The target is a peptidylprolyl isomerase from Betaproteobacteria, one of the enzymes that speed the cis–trans isomerization of peptide bonds preceding proline. The chain used here may be one domain of it.

Target sequence: MKIDDDALVSIDVSMSDAQDNLLEKTDAPLTYLHGHGDIFSRIEEELRGKEAGAQVRVQLEPEEAFGDYDPELITLVAVDDLGEGVAVGMKVDGASVGASEGVHTVTDIAEGMAVLDGNHPLAGSALRFEVTVIEVRAATDEEIEAADAVALPDFVRVVEPISRTLH

The binder is a nanobody, a single antibody domain that touches its target mainly through three loops, CDR1 to CDR3. Both chains are numbered sequentially as shown, not by an antibody scheme.

Starting design: EVQLVESGGGLVQPGGSLRLSCTTSTSISEFHNMGWYRQAPGKQRELVASIGRRGGAVYADSMKGRFTISRDNARNTVFLEMNNLTTEDTAVYYCNALKKLTPFELVRYWGQGTQVTVSS

Modelled complex:
Amino acid sequence: MKIDDDALVSIDVSMSDAQDNLLEKTDAPLTYLHGHGDIFSRIEEELRGKEAGAQVRVQLEPEEAFGDYDPELITLVAVDDLGEGVAVGMKVDGASVGASEGVHTVTDIAEGMAVLDGNHPLAGSALRFEVTVIEVRAATDEEIEAADAVALPDFVRVVEPISRTLH
Amino acid sequence: EVQLVESGGGLVQPGGSLRLSCTTSTSISEFHNMGWYRQAPGKQRELVASIGRRGGAVYADSMKGRFTISRDNARNTVFLEMNNLTTEDTAVYYCNALKKLTPFELVRYWGQGTQVTVSS
Repeated sequence: MKIDDDALVSIDVSMSDAQDNLLEKTDAPLTYLHGHGDIFSRIEEELRGKEAGAQVRVQLEPEEAFGDYDPELITLVAVDDLGEGVAVGMKVDGASVGASEGVHTVTDIAEGMAVLDGNHPLAGSALRFEVTVIEVRAATDEEIEAADAVALPDFVRVVEPISRTLH
Repeated sequence: EVQLVESGGGLVQPGGSLRLSCTTSTSISEFHNMGWYRQAPGKQRELVASIGRRGGAVYADSMKGRFTISRDNARNTVFLEMNNLTTEDTAVYYCNALKKLTPFELVRYWGQGTQVTVSS
């Protein structure tokens, strides 16, 4: 079966930086619904018309992936405003502490201040994907309707930011 | 800022019913999915039900037929109707919302939880 809209497609994916250093790879095949924006659009275009066993290599520029790096997304916040137990690497809802909307990472803590970075960790990076098509089948109407409700595979990262509900 | 507020929990007798509500501070159409998880004392948090943007729902196997999840976009609210409750349903029930940032990264938000106690 060839990949087209409303196909359920199982893929193995590896993601590397522009120097071919491996960043992430699937442990088990990732299944997505084709034609619904469930994967990066450039990868979706390259997979269209492919069959099980196909291998695709594609490089995404930052604007096609996690975006350009924006230094204006760096904010300084008092450690006291972040609550107890703040540490480098912690994820914070930026809007809850007066920063821009979106997930921020604490990148440094010094002299009672924390540096919040609202960029994705891979912002500004060109990324190389190697994708192998494992299986292709038609989705049922029920599967299409419930696609967004299904639990996500391990490869897809889920971030849970800390939120301060200050009024 | 994303806030999820649960209501409708409480004490109910075995065989009884409850309807949980989760109201969001933003439009629920912005989320990839929303749902309910629960955590009984000494156990890990487990999925109860999830509902996607198209209205399709997924239920944990033990909940099928007893629980119904639904959404009301106009009220920014997701509901969980729980019927034929047993003492094993006693837990804190958490509203959950999942927002897609990229195909490979999502952000999960949690409510504060609402206690459901099923007891004689």

The site has three parts. One is a polar helical stretch of the target, Ile144 to Ala149, faced by the binder's CDR1 and CDR2. The second is the target strand Arg157 to Val159, which the binder's CDR3 pairs with, backbone to backbone, through Phe104, Leu106 and Arg108. The third is largely nonpolar: target Ile39, Phe40, Phe66, Phe129 and Phe155, with Val103, Leu152 and Pro161 nearby, also met by CDR3.

Every structure and every change in binding described here is a model's prediction, not an observation. Each design adds swaps to the working design, the best so far, and replaces it only if predicted to bind better.

### G52K/E105L

Grafting G52K/E105L onto the working design is predicted to loosen its grip on the target by a large margin, so the working design stays as it was. Gly52, in CDR2, only grazes target Asp148 and Ala149. Glu105, in CDR3, does more: it hydrogen-bonds to target His120, forms a salt bridge with target Arg157 and packs on target Val159. With both swaps in place the model finds no dependable placement for the binder. A likely cost is charge, since leucine cannot pair with Arg157, but the two swaps are not separated.

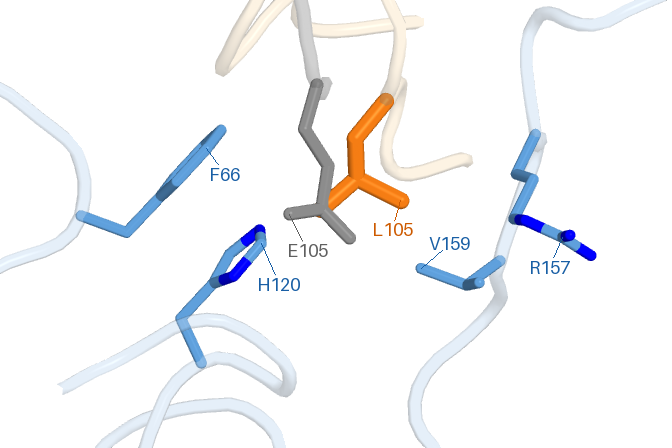
E105L in CDR3, with the old side chain gray, the new one orange, and target His120, Arg157 and Val159 in blue. Dashes in these pictures mark polar contacts in a single prediction; a bond that most other predictions lack is treated as absent in the text.

### R54F/P103K/L106V

R54F/P103K/L106V, within the binding region of the nanobody, is predicted to disfavor binding strongly, and the working design is kept. Arg54, in CDR2, hydrogen-bonds to target His36 and packs on target Glu145. In CDR3, Pro103 lies against target Asp38, Ile39 and Phe40, while Leu106 packs on target Leu152 and pairs through its backbone with Arg157 and Val159. The model cannot place the new trio reliably. Lysine's charge may suit Asp38 but is a poor match for Ile39 and Phe40; how much each swap contributes is unknown.

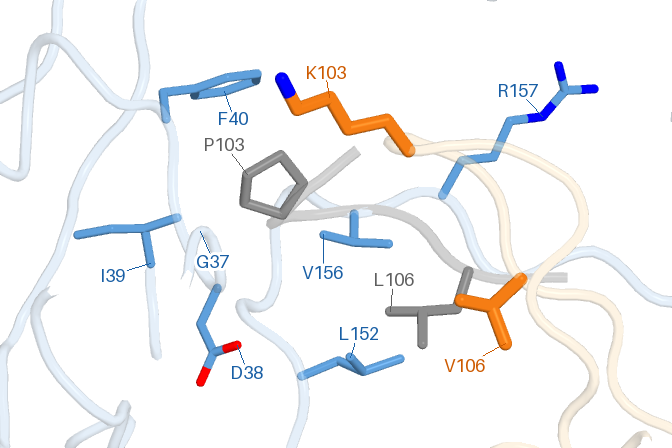
P103K and L106V in CDR3, beside target Ile39, Phe40 and Leu152.

### N33Y/I51N/R53S

Predicted binding to the target after N33Y/I51N/R53S is greatly reduced, and the working design does not change. Asn33, in CDR1, hydrogen-bonds to the backbone of target Asp148. Ile51, in CDR2, merely skims target Ala149, whereas Arg53, in the same loop, forms a salt bridge with Asp148. The altered binder has no trustworthy pose, so its contacts cannot be read. One plausible loss is the ion pair, because serine carries no charge to offer Asp148, though the other two swaps may matter as much.

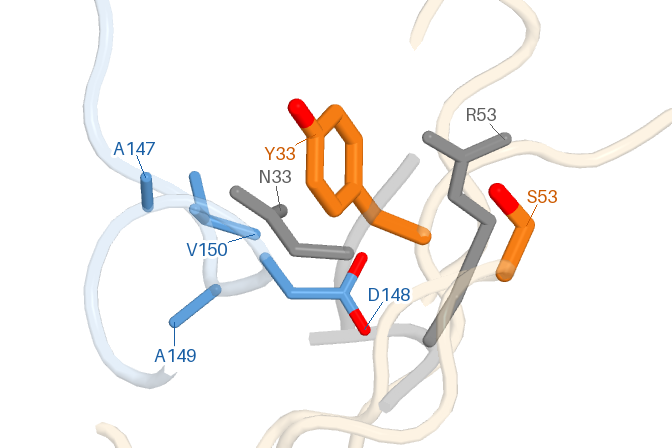
N33Y in CDR1 and R53S in CDR2, near target Asp148 and Ala149.

### H32R/N33S/L106F

With H32R/N33S/L106F, the binder is expected to bind more tightly, a plain gain, and this becomes the working design. In CDR1, His32 hydrogen-bonds to the backbone of target Asp148 and packs on that residue; Arg32 extends the bonding to the backbones of Ala147 and Val150 and also packs on Leu152. Ser33 gives up Asn33's hydrogen bond to the Asp148 backbone. In CDR3, Phe106 keeps the backbone pairing and the Leu152 contact and adds target Val156. Elsewhere, Lys100 loses its salt bridge with target Asp38. Phenylalanine's larger nonpolar surface may help, but the gain belongs to the three swaps jointly.

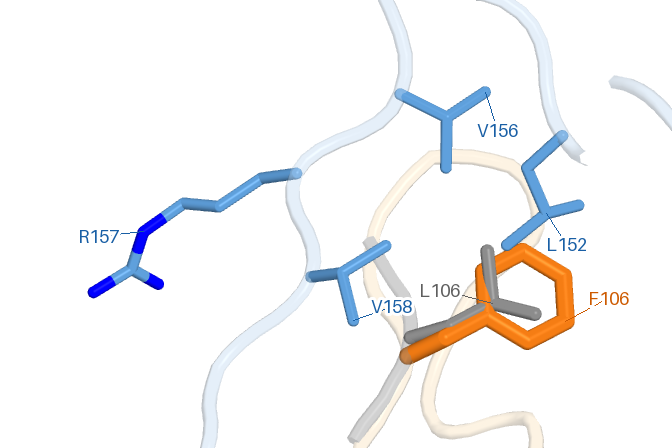
L106F in CDR3, against target Leu152 and Val156.

### R53H/K100T

Grafting R53H/K100T onto the working design is predicted to loosen its grip on the target severely, so neither swap is carried forward. Arg53, in CDR2, forms a salt bridge with target Asp148; His53 packs on target His36 instead. Lys100, in CDR3, hydrogen-bonds to the backbone of target Gly37, while Thr100 bonds to the backbone of Phe40 and packs on Asp38 and Ile39. The whole binder shifts. Its Arg32 leaves Asp148 and Val150 for Gly37 and a salt bridge with Asp38, and its Arg54 pairs with target Asp6. These new ion pairs apparently do not repay what is lost around Asp148.

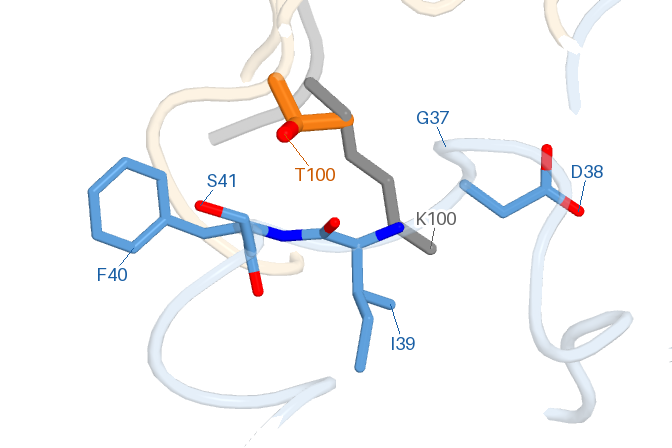
K100T in CDR3, near target Gly37, Asp38, Ile39 and Phe40, with the old binder laid onto the new pose.

### G52I/R53T/E105Y

G52I/R53T/E105Y, within the binding region of the nanobody, is predicted to disfavor binding strongly, and the working design stands. Gly52 brushes target Asp148 and Ala149 from CDR2. Its neighbor Arg53 forms a salt bridge with Asp148, and Glu105, in CDR3, forms another with target Arg157 while hydrogen-bonding to His120. The model offers no credible arrangement for the new side chains. Threonine and tyrosine are both neutral, so losing two charge pairs is a reasonable suspicion, with isoleucine at 52 a possible further burden.

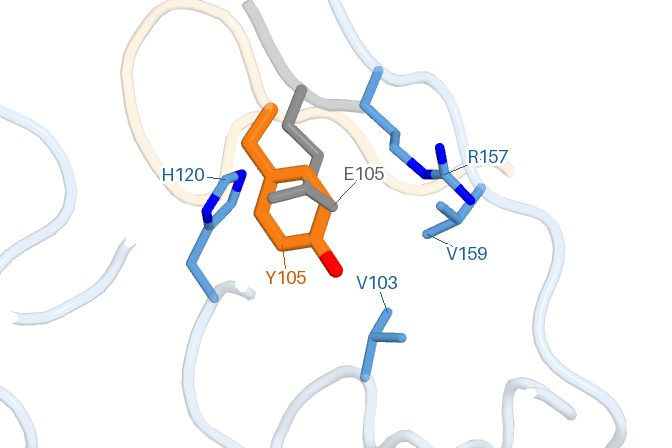
E105Y in CDR3, beside target His120 and Arg157.

### G56N/V107W

Predicted binding to the target after G56N/V107W is greatly reduced, and the working design is retained. Gly56, in CDR2, pairs backbone to backbone with target Glu145. Val107, in CDR3, packs on target Val103, Val159 and Pro161. No confident position emerges for the altered binder. Tryptophan is far bulkier than valine and may simply not fit here, but the change at Gly56 could also be responsible.

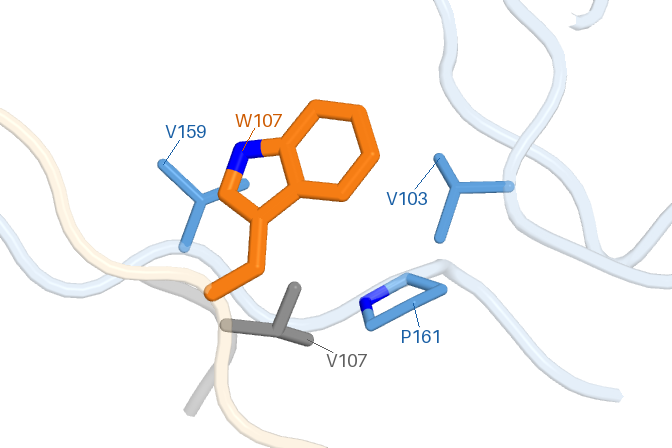
V107W in CDR3, facing target Val103, Val159 and Pro161.

### F104L/V107A

With F104L/V107A, the binder is expected to bind more tightly, again a plain gain, and the pair is carried forward in a new working design. Both residues sit in CDR3. Phe104 packs on target Ile39, Phe40 and Phe155; Leu104 holds Phe40 and Phe155, exchanges Ile39 for Phe129, and keeps the backbone bond with Arg157. Ala107 retains only Pro161 of Val107's three contacts. Meanwhile the binder's Leu101 now reaches target Val103, and its Tyr109 reaches Pro161. The smaller alanine may leave room for these neighbors, although the two swaps are not tested apart.

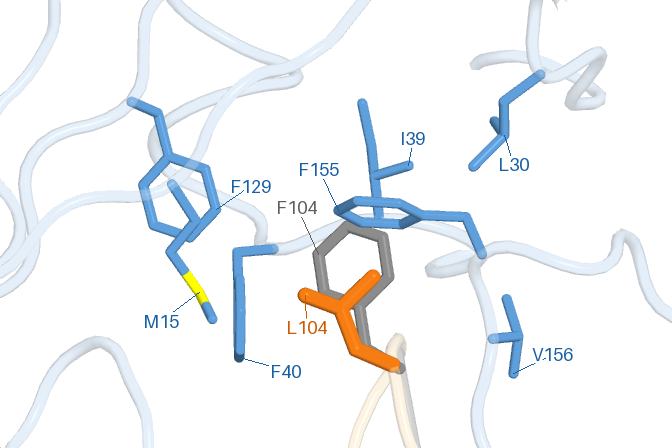
F104L in CDR3, among target Phe40, Phe129 and Phe155.

### A57D/L101N/L104D

Grafting A57D/L101N/L104D onto the working design is predicted to loosen its grip on the target, a plain loss, so the working design remains. Ala57, in CDR2, skims target Ala146 and Ala149; Asp57 skims only Ala149. In CDR3, Asn101 loses Leu101's packing on Val103. Asp104 abandons Phe40, Phe129 and Phe155 for hydrogen bonds with target Ser41, though its backbone still pairs with Arg157. Binder Arg32 gains a salt bridge with target Asp38, but Glu1, Thr102 and Pro103 each lose a contact. A charged side chain is probably a poor substitute for leucine among aromatic rings.

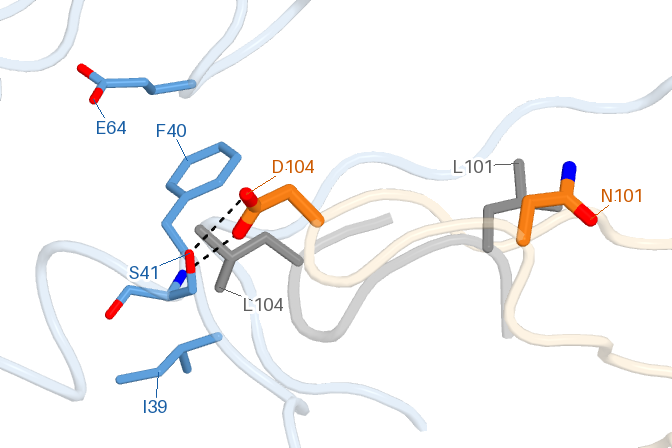
L101N and L104D in CDR3, near target Phe40 and Ser41, with the old binder laid onto the new pose.

### S50G/P103D/R108K

S50G/P103D/R108K, within the binding region of the nanobody, is predicted to disfavor binding strongly, and the working design is unchanged. Ser50, in CDR2, hydrogen-bonds to the backbone of target Ala149 and packs on it; Gly50, with no side chain to do this, just grazes it. In CDR3, Asp103 keeps Pro103's contact with Phe40, drops Ile39 and bonds to the backbone of Ser41. Lys108 preserves the backbone pairing with Val159 and the packing on Glu160, and adds Val158. Binder Arg54, Val58 and Glu105 also lose contacts. Much of the interface survives, so the contacts do not fully explain so large a drop.

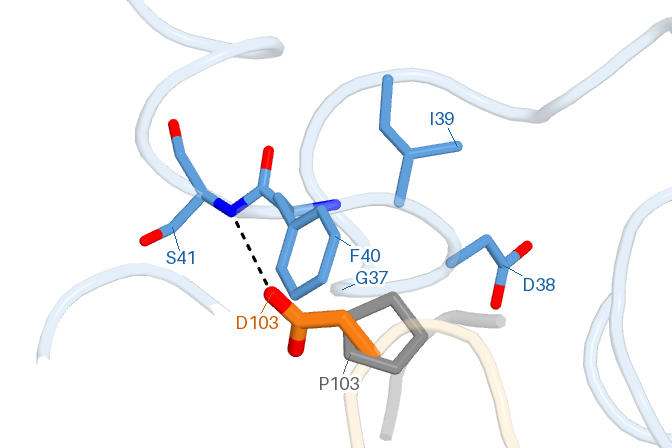
P103D in CDR3, beside target Ile39, Phe40 and Ser41.

### R32H/G55N

Predicted binding to the target after R32H/G55N is essentially unchanged, and the working design keeps its arginine and glycine. In CDR1, His32 holds on to target Asp148, by packing and by a hydrogen bond to its backbone, but gives up Arg32's contacts with Ala147, Val150 and Leu152. In CDR2, Asn55 skims target Glu145 just as Gly55 does. Arginine's longer reach may therefore add little here, unless Asn55 hides a small cost.

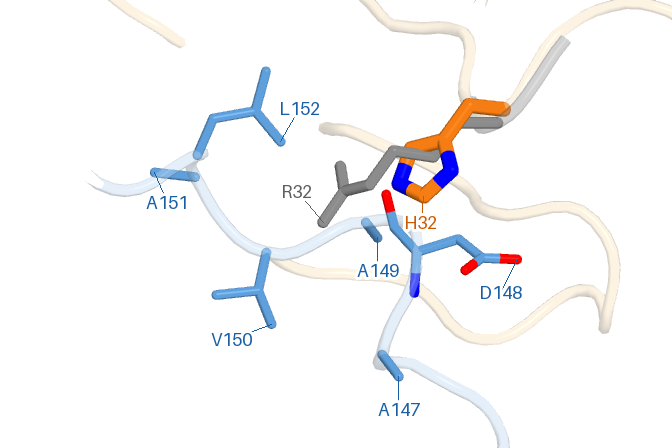
R32H in CDR1, near target Ala147, Asp148, Val150 and Leu152.

### S33N/R54T/Y109V

With S33N/R54T/Y109V, the binder is expected to bind much less tightly, and the working design holds. Ser33, in CDR1, lightly touches target Asp148 and Ala149. Arg54, in CDR2, is far busier: it hydrogen-bonds to target His36, packs on Ile144 and Glu145, and forms a salt bridge with Asp148. Tyr109, in CDR3, packs on target Pro161. The model gives no reliable pose for the combination. Threonine is short and uncharged, so it likely cannot replace Arg54, but the other swaps may contribute.

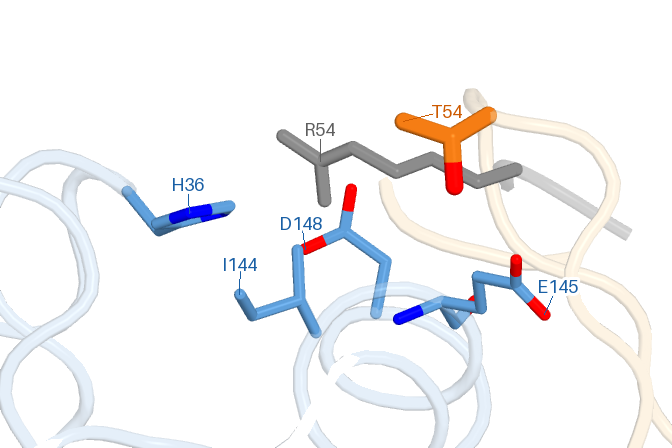
R54T in CDR2, near target His36, Ile144, Glu145 and Asp148.

### G52I/E105G

Grafting G52I/E105G onto the working design is predicted to loosen its grip on the target by a large margin, so the working design persists. Gly52, in CDR2, barely meets target Asp148 and Ala149. Glu105, in CDR3, hydrogen-bonds to target His120 and packs on Arg157. Once both are changed, the binder's placement becomes uncertain. Glycine has no side chain with which to reach either target residue, a likely part of the cost, while isoleucine at 52 remains a second suspect.

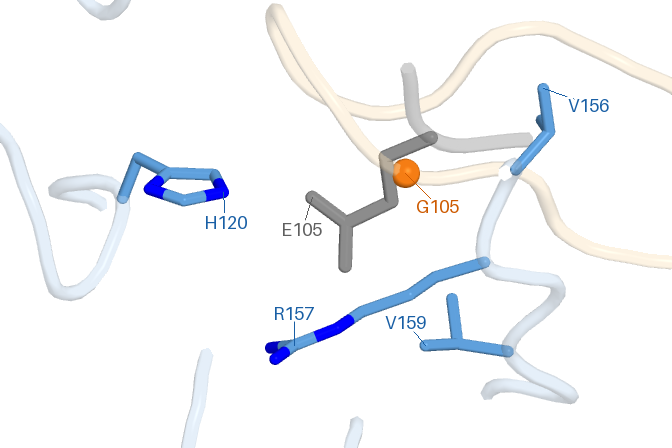
E105G in CDR3, near target His120 and Arg157, with the variant laid onto the earlier design's pose.

### G52N/P103I

G52N/P103I, within the binding region of the nanobody, is predicted to disfavor binding strongly, and the working design continues. Gly52 makes only its light CDR2 contact with target Asp148 and Ala149, and Pro103, in CDR3, packs on target Ile39 and Phe40. The model reaches no firm pose with the replacements. Isoleucine is as nonpolar as this patch of the target, so polarity does not account for the result, and the contacts offer no clear reason.

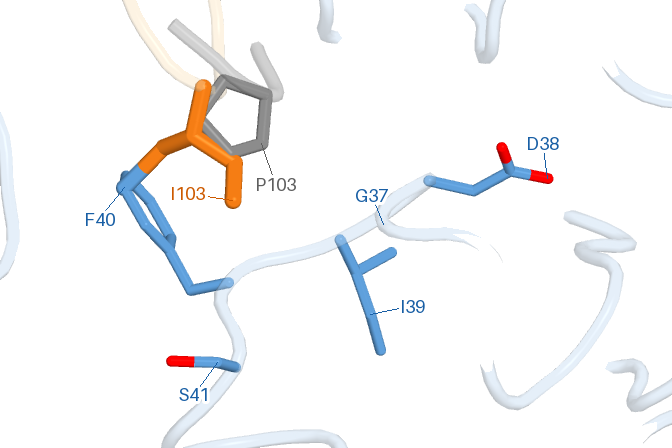
P103I in CDR3, against target Ile39 and Phe40.

### T102W/F106E

Predicted binding to the target after T102W/F106E is greatly reduced, and the working design is not replaced. Both positions lie in CDR3, and the binder adopts a different pose. Thr102 packs on target Phe66 alone; Trp102 buries itself among Val13, Met15, Leu30, Phe40, Phe66 and Phe129. Phe106 packs on target Leu152 and Val156 and pairs by backbone with Arg157 and Val159, whereas Glu106 makes no steady contact. Glutamate's charge is ill suited to that nonpolar pair, and tryptophan's many new contacts evidently do not compensate.

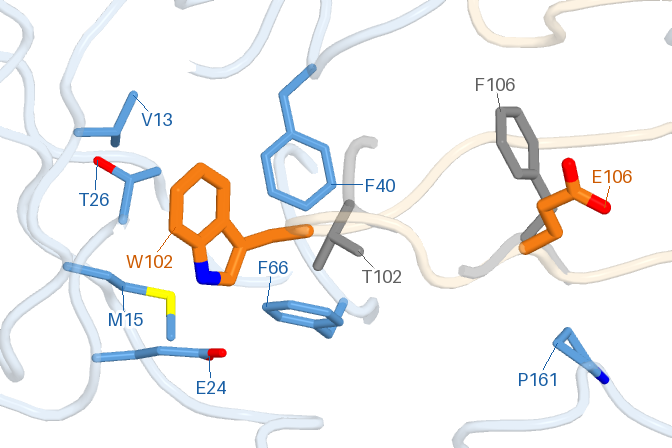
T102W and F106E in CDR3, with target Val13, Met15, Phe40 and Phe66, the old binder laid onto the new pose.

### S33N/A107I

With S33N/A107I, the binder is expected to bind less tightly, a plain loss, and the working design stays in place. In CDR1, Asn33 gains a hydrogen bond to the backbone of target Asp148, which Ser33 only grazes. In CDR3, Ile107 keeps Ala107's packing on Pro161 and adds Val103. Yet binder Leu101 loses Val103, Tyr109 loses Pro161, and Glu105 loses Arg157. The bulkier isoleucine may crowd its neighbors, though the swap at 33 is not ruled out.

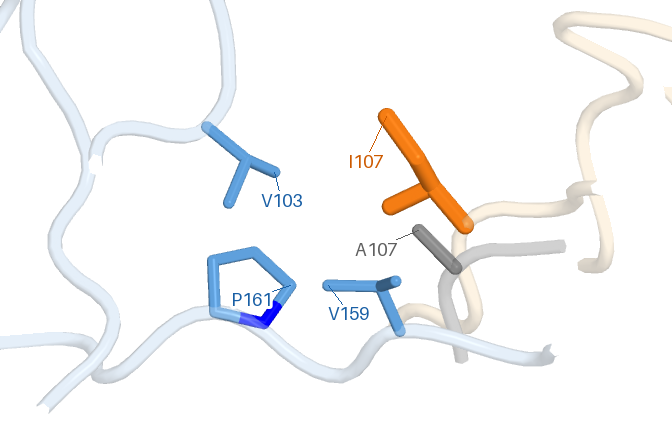
A107I in CDR3, beside target Val103 and Pro161.

### G56Q/L101Y

Grafting G56Q/L101Y onto the working design is predicted to loosen its grip on the target severely, so both swaps are set aside. Gly56, in CDR2, pairs through its backbone with target Glu145, and Leu101, in CDR3, packs on target Val103. The model cannot settle the new binder into a convincing pose. Tyrosine is larger and more polar than leucine and may sit badly against Val103, but glutamine at 56 may be equally to blame.

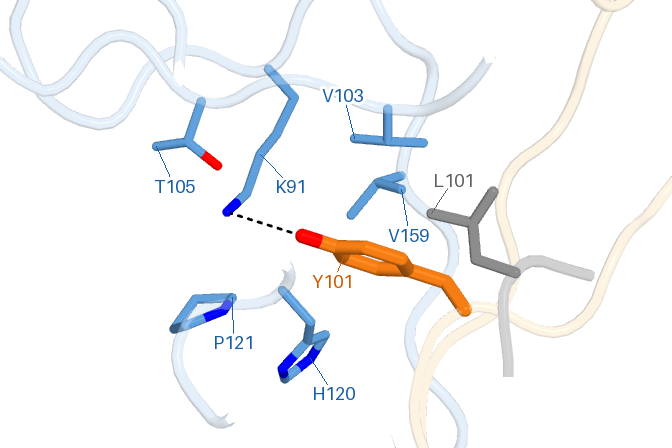
L101Y in CDR3, near target Val103 and His120.

### What this target wants from a binder

The best design overall is the one that adds F104L/V107A to H32R/N33S/L106F. It is predicted to bind far more tightly than the starting design.

Final design: EVQLVESGGGLVQPGGSLRLSCTTSTSISEFRSMGWYRQAPGKQRELVASIGRRGGAVYADSMKGRFTISRDNARNTVFLEMNNLTTEDTAVYYCNALKKLTPLEFARYWGQGTQVTVSS

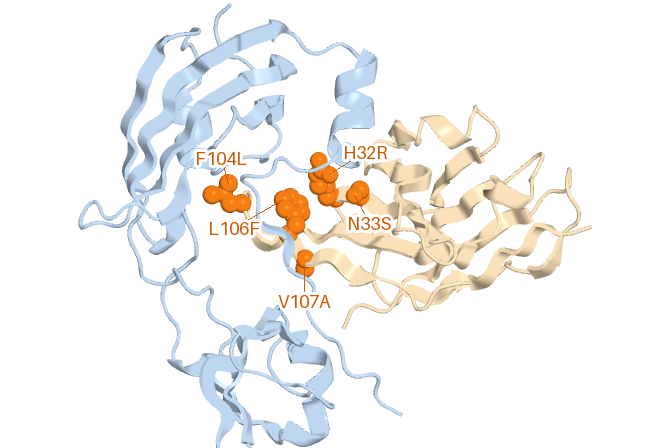
The whole final complex, target pale blue and binder pale orange, with the side chains that differ from the start as orange spheres.

The predictions favor a CDR3 that pairs with the target strand Arg157 to Val159 while filling the nonpolar surface around it. Position 106 appears to want a large nonpolar side chain: phenylalanine belongs to an improved design, valine and glutamate to much weaker ones. Position 104 suits leucine among the target's phenylalanines, and aspartate there accompanies a loss. At 107, small alanine fares better than tryptophan or isoleucine, always in company with other swaps. Leucine at 101 and proline at 103 are best kept, since every replacement tried comes with weaker predicted binding.

Charge matters at the edges. Glu105 faces target Arg157 and His120, and leucine, tyrosine and glycine all accompany large losses, though each time Gly52 changes too. Arg54 serves the polar helical stretch and His36, and neither phenylalanine nor threonine is a promising replacement. Position 32 is more tolerant, with arginine and histidine predicted about equal.

In CDR2, the predictions favor leaving Gly52 and Gly56 alone and keeping Ser50, although no swap at these positions is tested by itself. The main things to avoid are charge against the nonpolar patch, bulk at 107, and new contacts bought by disturbing the strand pairing.